The target is a protein containing the domain of uS7, a component of the small ribosomal subunit. The site is an almost entirely helical surface, with hydrophobic side chains through its middle and polar or charged ones around them.

Target sequence: MAEQKLSVGALEIFKKALENVRPLVDVRSRRVGGATYQVPMDVSHDHSMIMGMRFLVQSARKRSDHSMINKLLSELMDAYNNKGNAVKLREDRHKVAEANKAFSQFRW

Starting binder, a 71-residue minibinder: SNAKKIAKRIFKALDLILEWVEKNGGKKKKKGKFSKADLDDMLKLVEESDDELSPEDKKYIKKIIKAIFAD

Folding the sequences together gives this model.
């Protein structure tokens, strides 16, 4: 139950939700020899936390719940259970990075 | 309810962190950890907030920020 679990261990639930939504890899554009490539790059811990927070807020805003607080509660519990739109945003970033792994030689 | 109160504090923490990053984060590209000074800036932003936040709200929001970034 979201309300009950959040009351008992809210910070730990939030930390797990963040861990589930933070991307570990992302692509960055690089120009090499006049061409632009999407190059897979590892994401630092703190930057990945910021990205995860952005995913949570953006995903929560798009929900149809009554208030922003209810939207965030629902998205947090989904993320805690490794579900929801924020997790999907993370997985989409990882899929794009995997699709571009041939360009890893251009990392900087 | 208690869960909604906690969720409100989490949302405010997220807002403050993302606001700080938007103003300052371009300089922190692919570096590892935010520095101690960066963390102190975020905590100061919480304390200087003039929102309708109680002292207990601010204390909890600071706890959230430390739990994410402090070691």
């Amino acid at each position: 139950m979201a309300e009950q679990k959040l009351s008992v261990g809210a910070l730990e639930i939030f930390k797990k939700a963040l861990e589930n939504v933070r991307p570990l890899v992302d692509v960055r554009s690089r120009r090499v020899g006049g061409a632009t490539y999407q190059v897979p790059m590892d994401v630092s811990h703190d930057h990945s936390m910021i990205m995860g927070m952005r995913f949570l807020v953006q995903s929560a805003r798009k929900r149809s719940d009554h208030s922003m607080i209810n939207k965030l509660l629902s998205e947090l519990m989904d993320a805690y259970n490794n579900k929801g739109n924020a997790v999907k945003l993370r997985e989409d970033r990882h899929k794009v990075a995997e699709a571009n792994k041939a360009f890893s030689q251009f990392r900087w | 309810s208690n869960a909604k109160k906690i969720a409100k504090r989490i949302f405010k923490a997220l807002d403050l962190i993302l606001e700080w990053v938007e103003k300052n984060g371009g300089k922190k590209k692919k570096k590892g950890k935010f520095s101690k000074a960066d963390l102190d800036d975020m905590l100061k932003l919480v304390e200087e907030s003039d929102d309708e936040l109680s002292p207990e709200d601010k204390k909890y929001i600071k706890k959230i920020i430390k739990a994410i970034f402090a070691d």

All the structures and binding effects here are computed, and none is a laboratory measurement.

At the start, the binder's helix 1 runs across the target from L6 past I69 and L72 to M53 and I50. A binder loop reaches target D46, and helix 3 lies against target L11, F14 and M53. Each trial edits the best design so far, called the reference, and is compared with it.

In trial 1, I17→Y leaves the binder a much weaker one, by prediction. Binder I17, in helix 1, rests against target M53, whereas the tyrosine variant cannot be placed on the target with confidence. A plausible inference is that a long, rigid ring is too bulky here. The reference stays.

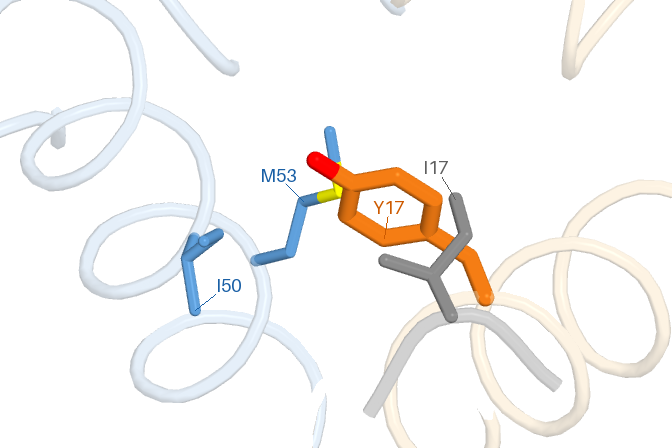
Binder I17→Y beside target I50 and M53, with the old side chain gray, the new one orange and target residues blue. These views use one predicted model apiece and draw its polar contacts as dashes; the discussion ignores those that don't recur across predictions.

Here's my read on trial 2, A67→F, I68→F and F69→E: probably a large loss in affinity. In helix 3, binder A67 touches target L11, I68 nestles among target F14, L18, M49 and M53, and F69 covers target D46, I50 and M53. The variant has no reliable binding mode. The new rings may crowd the interface, and the glutamate brings negative charge toward target D46, but we cannot separate these effects. None is kept.

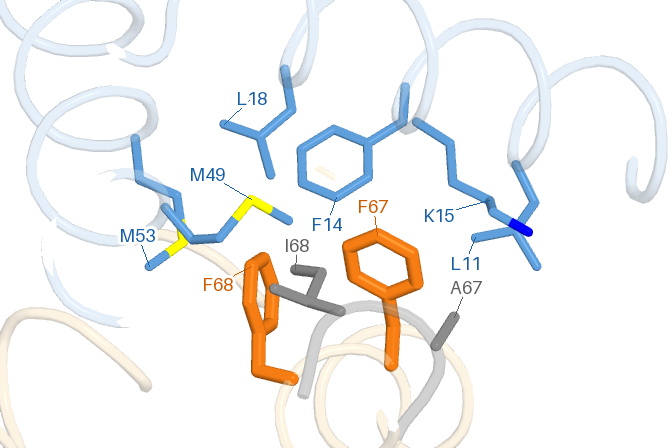
Binder I68→F and A67→F with target L11, F14, K15, L18, M49 and M53.

Carrying F34→Q and A67→P in trial 3, the binder is predicted to interact far more weakly than the reference, and its position becomes uncertain. Binder F34, in the loop, lies against target D46 and I50 and hydrogen-bonds to D46 through its backbone. Glutamine gives up that hydrophobic ring, while proline may distort helix 3 beside target L11. Either could be responsible, and both are dropped.

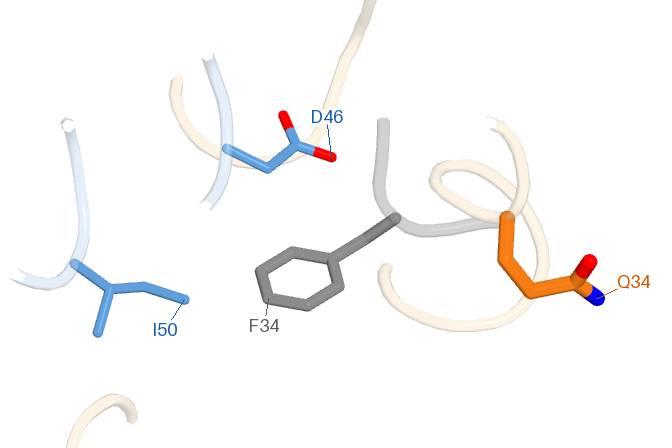
Binder F34→Q next to target D46 and I50.

With K29→R in trial 4, the binder likely ranks above the reference. Neither lysine nor arginine at this loop position makes a lasting contact with the target, and both are positively charged, so the contacts do not explain the gain. This design becomes the reference.

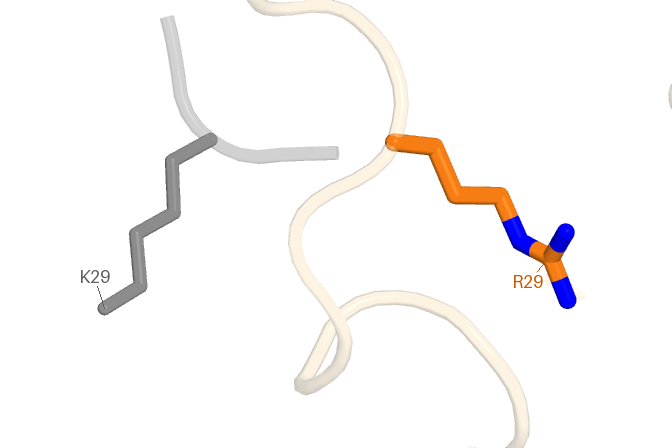
Binder K29→R, with the old binder laid onto the new pose and no target residue near enough to draw.

Judged against the reference, E22→Y in trial 5 confers greatly diminished predicted binding. Binder E22, in helix 1, only grazes target R54. Tyrosine finds no stable partner, and binder L18 loses its contact with target M53. Perhaps the negative charge near the arginine matters more than so light a touch suggests, or the ring disturbs neighboring packing. E22 stays.

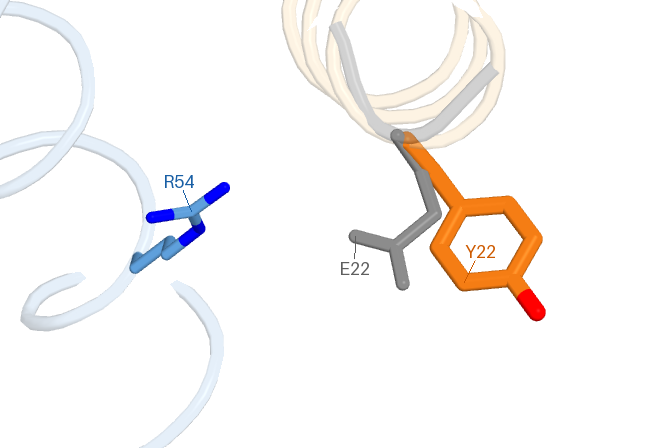
Binder E22→Y near target R54.

Let's talk about trial 6, F11→L and K33→R. The pair is predicted to help binding. In the current reference, binder F11 in helix 1 reaches target L56, V57, A60 and L72; leucine instead settles against target M68 and L72. In the loop, binder K33 merely brushes target D46, but arginine lies along target H45 and D46 and forms a salt bridge with the aspartate. Binder I6 also gains contact with target S7. A better hydrophobic fit and the charge pairing could each contribute, and both edits enter the reference.

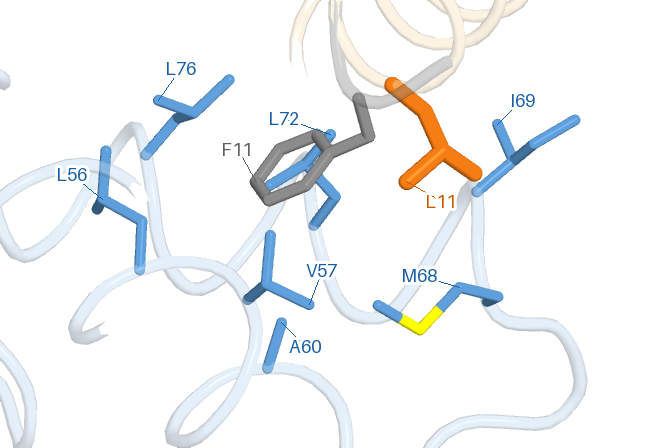
Binder F11→L among target L56, V57, A60, M68, I69, L72 and L76.

In trial 7, L18→K leaves the binder much weaker in the prediction. Binder L18, in helix 1, sits against target M53 and R54, and with lysine no dependable complex emerges. Putting a positive charge beside an arginine while giving up leucine's hydrophobic surface is probably costly. The edit is discarded.

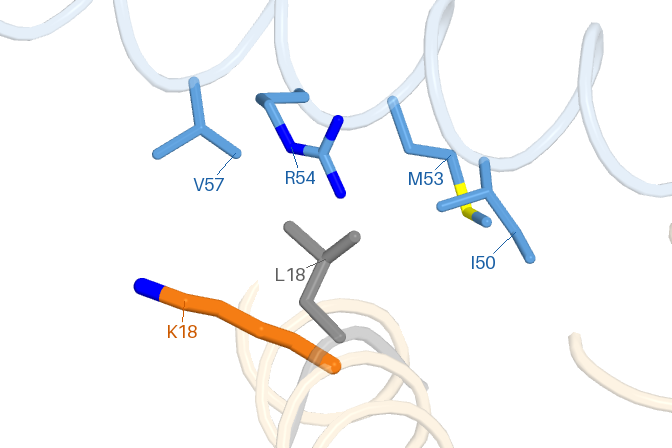
Binder L18→K facing target I50, M53, R54 and V57.

My read on trial 8, L18→Y, is that affinity probably falls sharply. The tyrosine still touches target M53 and hydrogen-bonds to the backbone of target M53 and R54. Yet along helix 1, binder I6, I10 and L14 lose contact with target S7, L76 and L72, respectively. Binder I64 gains target L11, but binder R29 comes near the like-charged target R28. The ring seems to shift the helix, a reminder that new hydrogen bonds need not repay lost packing. Taken with the lysine result, this suggests a compact nonpolar residue suits the position, and L18 stays.

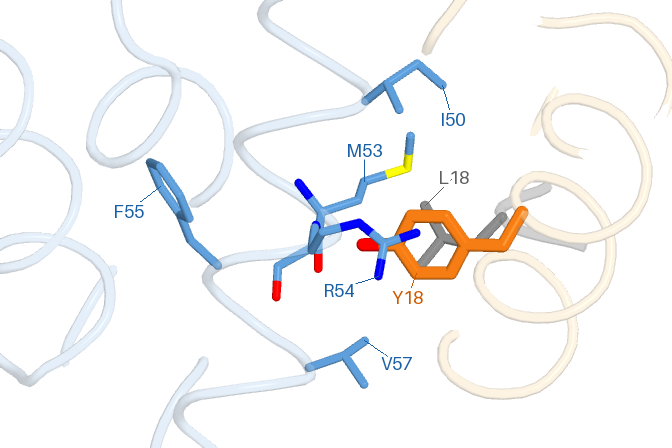
Binder L18→Y with target I50, M53, R54, F55 and V57.

Carrying R33→M, I64→T and F69→Y in trial 9, the binder forms a far weaker modelled interaction than the reference, with no trustworthy placement. Methionine cannot make the loop's salt bridge to target D46. In helix 3, threonine offers target F14 less hydrophobic surface, and tyrosine adds a hydroxyl to the ring lying on target I50 and M53. Any of these might hurt, and all are dropped.

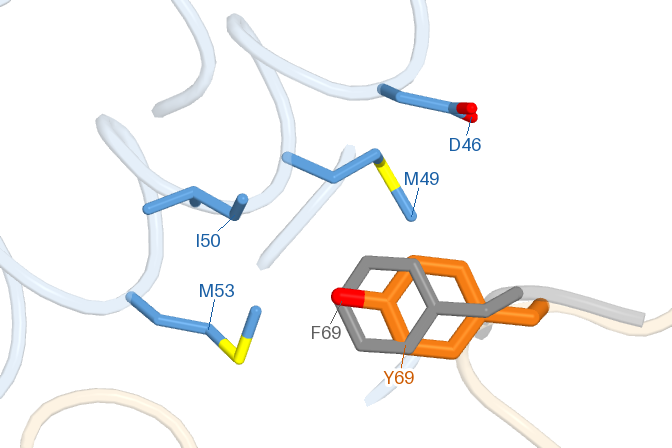
Binder F69→Y beside target D46, M49, I50 and M53.

With K8→L, L14→E and F34→R in trial 10, the binder likely ranks far below the reference. It adopts a different pose, in which binder position 8 no longer touches target I69, and position 34 leaves target D46 and I50 for the like-charged target K15. Binder L14 had sat in helix 1 among target F14, M53, V57 and L72, but the glutamate holds on to nothing. Burying a charge there would be expensive, though this trial does not isolate that cost. The reference stands.

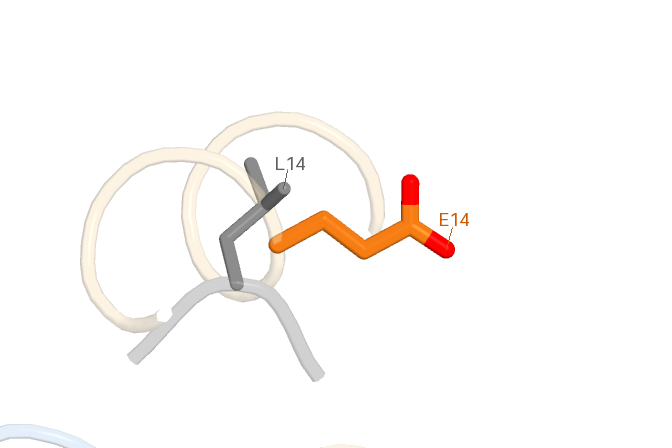
Binder L14→E, with the old binder superposed on the new pose and no target residue within drawing range.

Judged against the reference, I17→L, G32→I and F34→L in trial 11 confer much poorer predicted binding, and the docking is uncertain. Binder G32 makes a backbone-to-backbone hydrogen bond with target D46, and a branched isoleucine may prevent the loop shape this requires. The leucines also reshape the surfaces facing target M53 and I50. Keeping side chains hydrophobic is apparently not enough, but the blame cannot be assigned. None is kept.

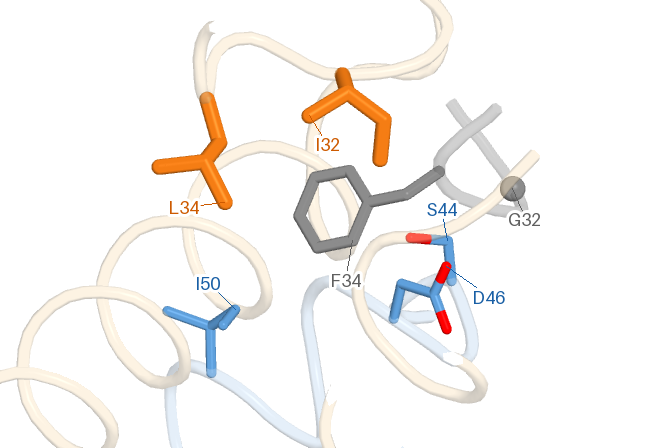
Binder F34→L and G32→I near target S44, D46 and I50, with the variant laid onto the earlier design's pose.

Let's talk about trial 12, N2→L, E56→K and A67→S. Together they are expected to help binding. Binder position 2, in helix 1, trades contact with target S7 for packing against target E3 and L6. In helix 3, binder E56 had no regular partner, while lysine forms a salt bridge with target E3. Serine at binder 67 exchanges contact with target L11 for a hydrogen bond to target K15.

Other residues adjust too. Binder Y60 now lies on target S7 and hydrogen-bonds to its backbone, and the backbone of binder G32 bonds to target S44, while binder A3 lets go of target E3 and S7. Better matching of the site's polar rim is a reasonable explanation, though no single edit can claim the credit. All three enter the reference.

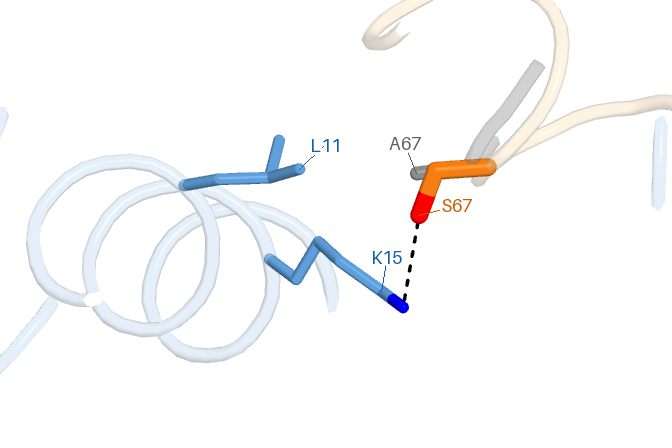
Binder A67→S beside target L11 and K15.

In trial 13, L2→D, R33→K and Y60→A leave the binder weaker, as computed. Aspartate loses the leucine's contacts with target L6 and E3, the latter itself acidic. Lysine only skims target D46, without the salt bridge, and alanine no longer reaches target S7. In helix 3, binder K63, S67 and F69 also lose target L11, K15 and M49, respectively. The loosening is widespread, and the reference is retained.

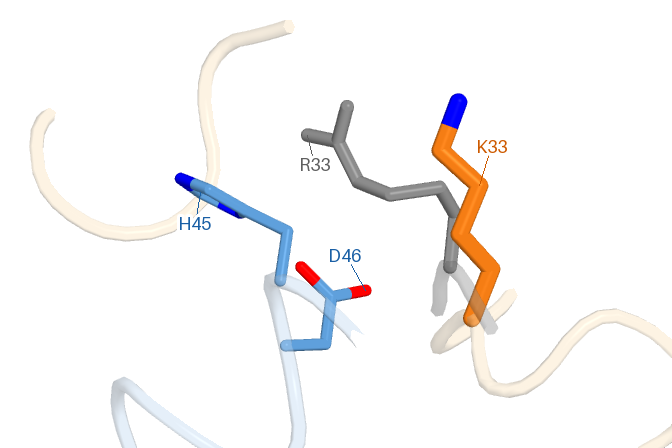
Binder R33→K with target H45 and D46.

Here's my read on trial 14, K4→Q, I17→T and K28→A: probably no real difference in affinity. In helix 1, glutamine keeps the contact with target I69 and adds a hydrogen bond to target N70. Threonine still touches target M53, consistent with binder position 17 accepting a small branched residue. Binder loop position 28 has no persistent contact either way. Binder G32 switches its hydrogen bond from target S44 to D46, and binder S67 loses its bond to target K15, so that bond may be dispensable. The edits are not carried forward.

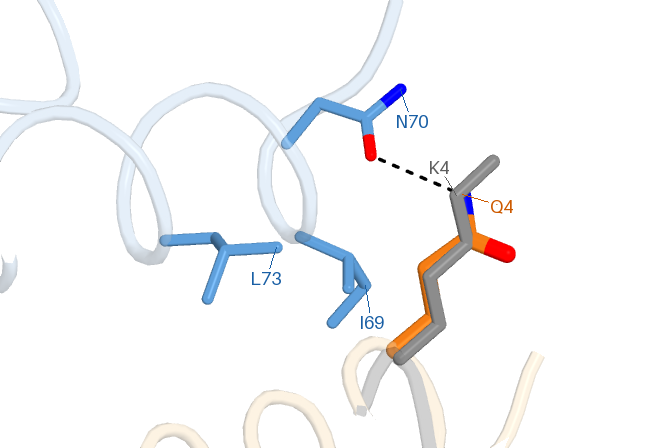
Binder K4→Q near target I69, N70 and L73.

Carrying A3→I and K30→G in trial 15, the binder forms a predicted interaction that roughly matches the reference's. Isoleucine in helix 1 makes fuller contact with target L73 than alanine does, and the loop glycine just brushes target S44. However, binder I6 and I10 lose target A10 and L76, and binder R29 comes against the like-charged target R28. Gains and losses may cancel, and the reference is unchanged.

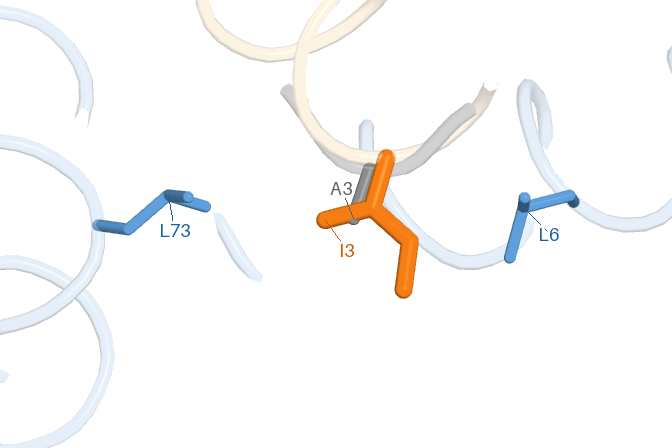
Binder A3→I beside target L6 and L73.

With R33→K, K56→E and Y60→A in trial 16, the binder likely ranks below the reference. Lysine touches target D46 without a salt bridge, glutamate gives up the pairing with target E3, and alanine loses target S7. Binder K5 takes up target E3 and binder I64 moves from target F14 to L11, while binder I10 and K63 lose target L76 and L11. Trial 13 shares R33→K and Y60→A, which suggests that at least one of R33 and Y60 matters, without telling us which. These edits are dropped.

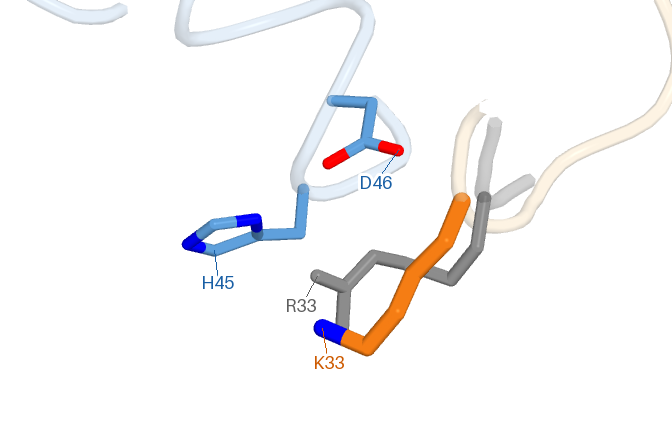
Binder R33→K next to target H45 and D46.

Judged against the reference, L14→I in trial 17 confers essentially no change in predicted binding. Isoleucine keeps target F14 and M53 but not V57 or L72, and binder L18 slips off target M53. A hydrophobic residue of the same size appears to fill this spot adequately. L14 stays.

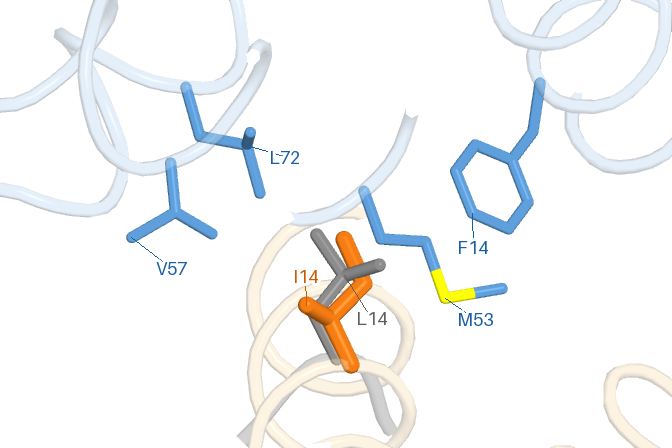
Binder L14→I among target F14, M53, V57 and L72.

Let's talk about trial 18, L14→I and V21→A. The pair makes little difference to modelled binding. Here the isoleucine touches target F14, M53 and L72, and alanine, further along helix 1, still reaches target I50. Binder R9 gains a salt bridge with target E3, while binder I6 and I10 lose target A10 and L76. Since L14→I alone is about neutral, the smaller residue at 21 seems tolerated as well. The reference stays.

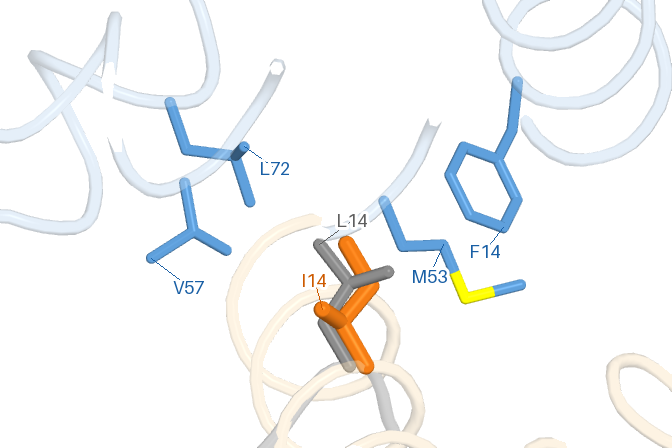
Binder L14→I with target F14, M53, V57 and L72.

The best design overall is that of trial 12, carrying N2→L, F11→L, K29→R, K33→R, E56→K and A67→S. It is predicted to bind far better than the starting design, and its interface is modelled with confidence.

Final binder: SLAKKIAKRILKALDLILEWVEKNGGKKRKKGRFSKADLDDMLKLVEESDDELSPKDKKYIKKIIKSIFAD

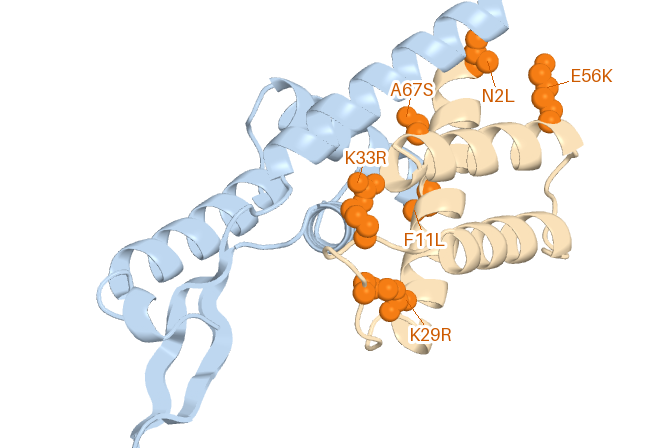
The whole final complex, with the target pale blue, the binder pale orange and side chains that differ from the start as orange spheres.

For this target, the predictions favor a hydrophobic stripe of modestly sized side chains along binder helix 1: I10, L11, leucine or isoleucine at 14, I17 and L18, covering target F14, M53, V57, M68, L72 and L76. Binder I64, I68 and F69 complete the core from helix 3, and F34 covers target I50 from the loop. These four were changed only in combinations, all with much weaker predicted binding, so keeping them is the cautious choice.

Around that core, the favored design has binder G32 and R33 at target S44 to D46, binder L2 and K56 at target E3, binder Y60 at target S7 and a small serine at binder 67 near target K15, though their separate contributions are unresolved. Arginine at binder 29 is favored for reasons the contacts do not reveal, and binder positions 3, 4, 21, 28 and 30 appear more forgiving. The predictions argue against tyrosine at binder 17, 18 or 22, lysine at 18 and, less directly, other charges in the hydrophobic core.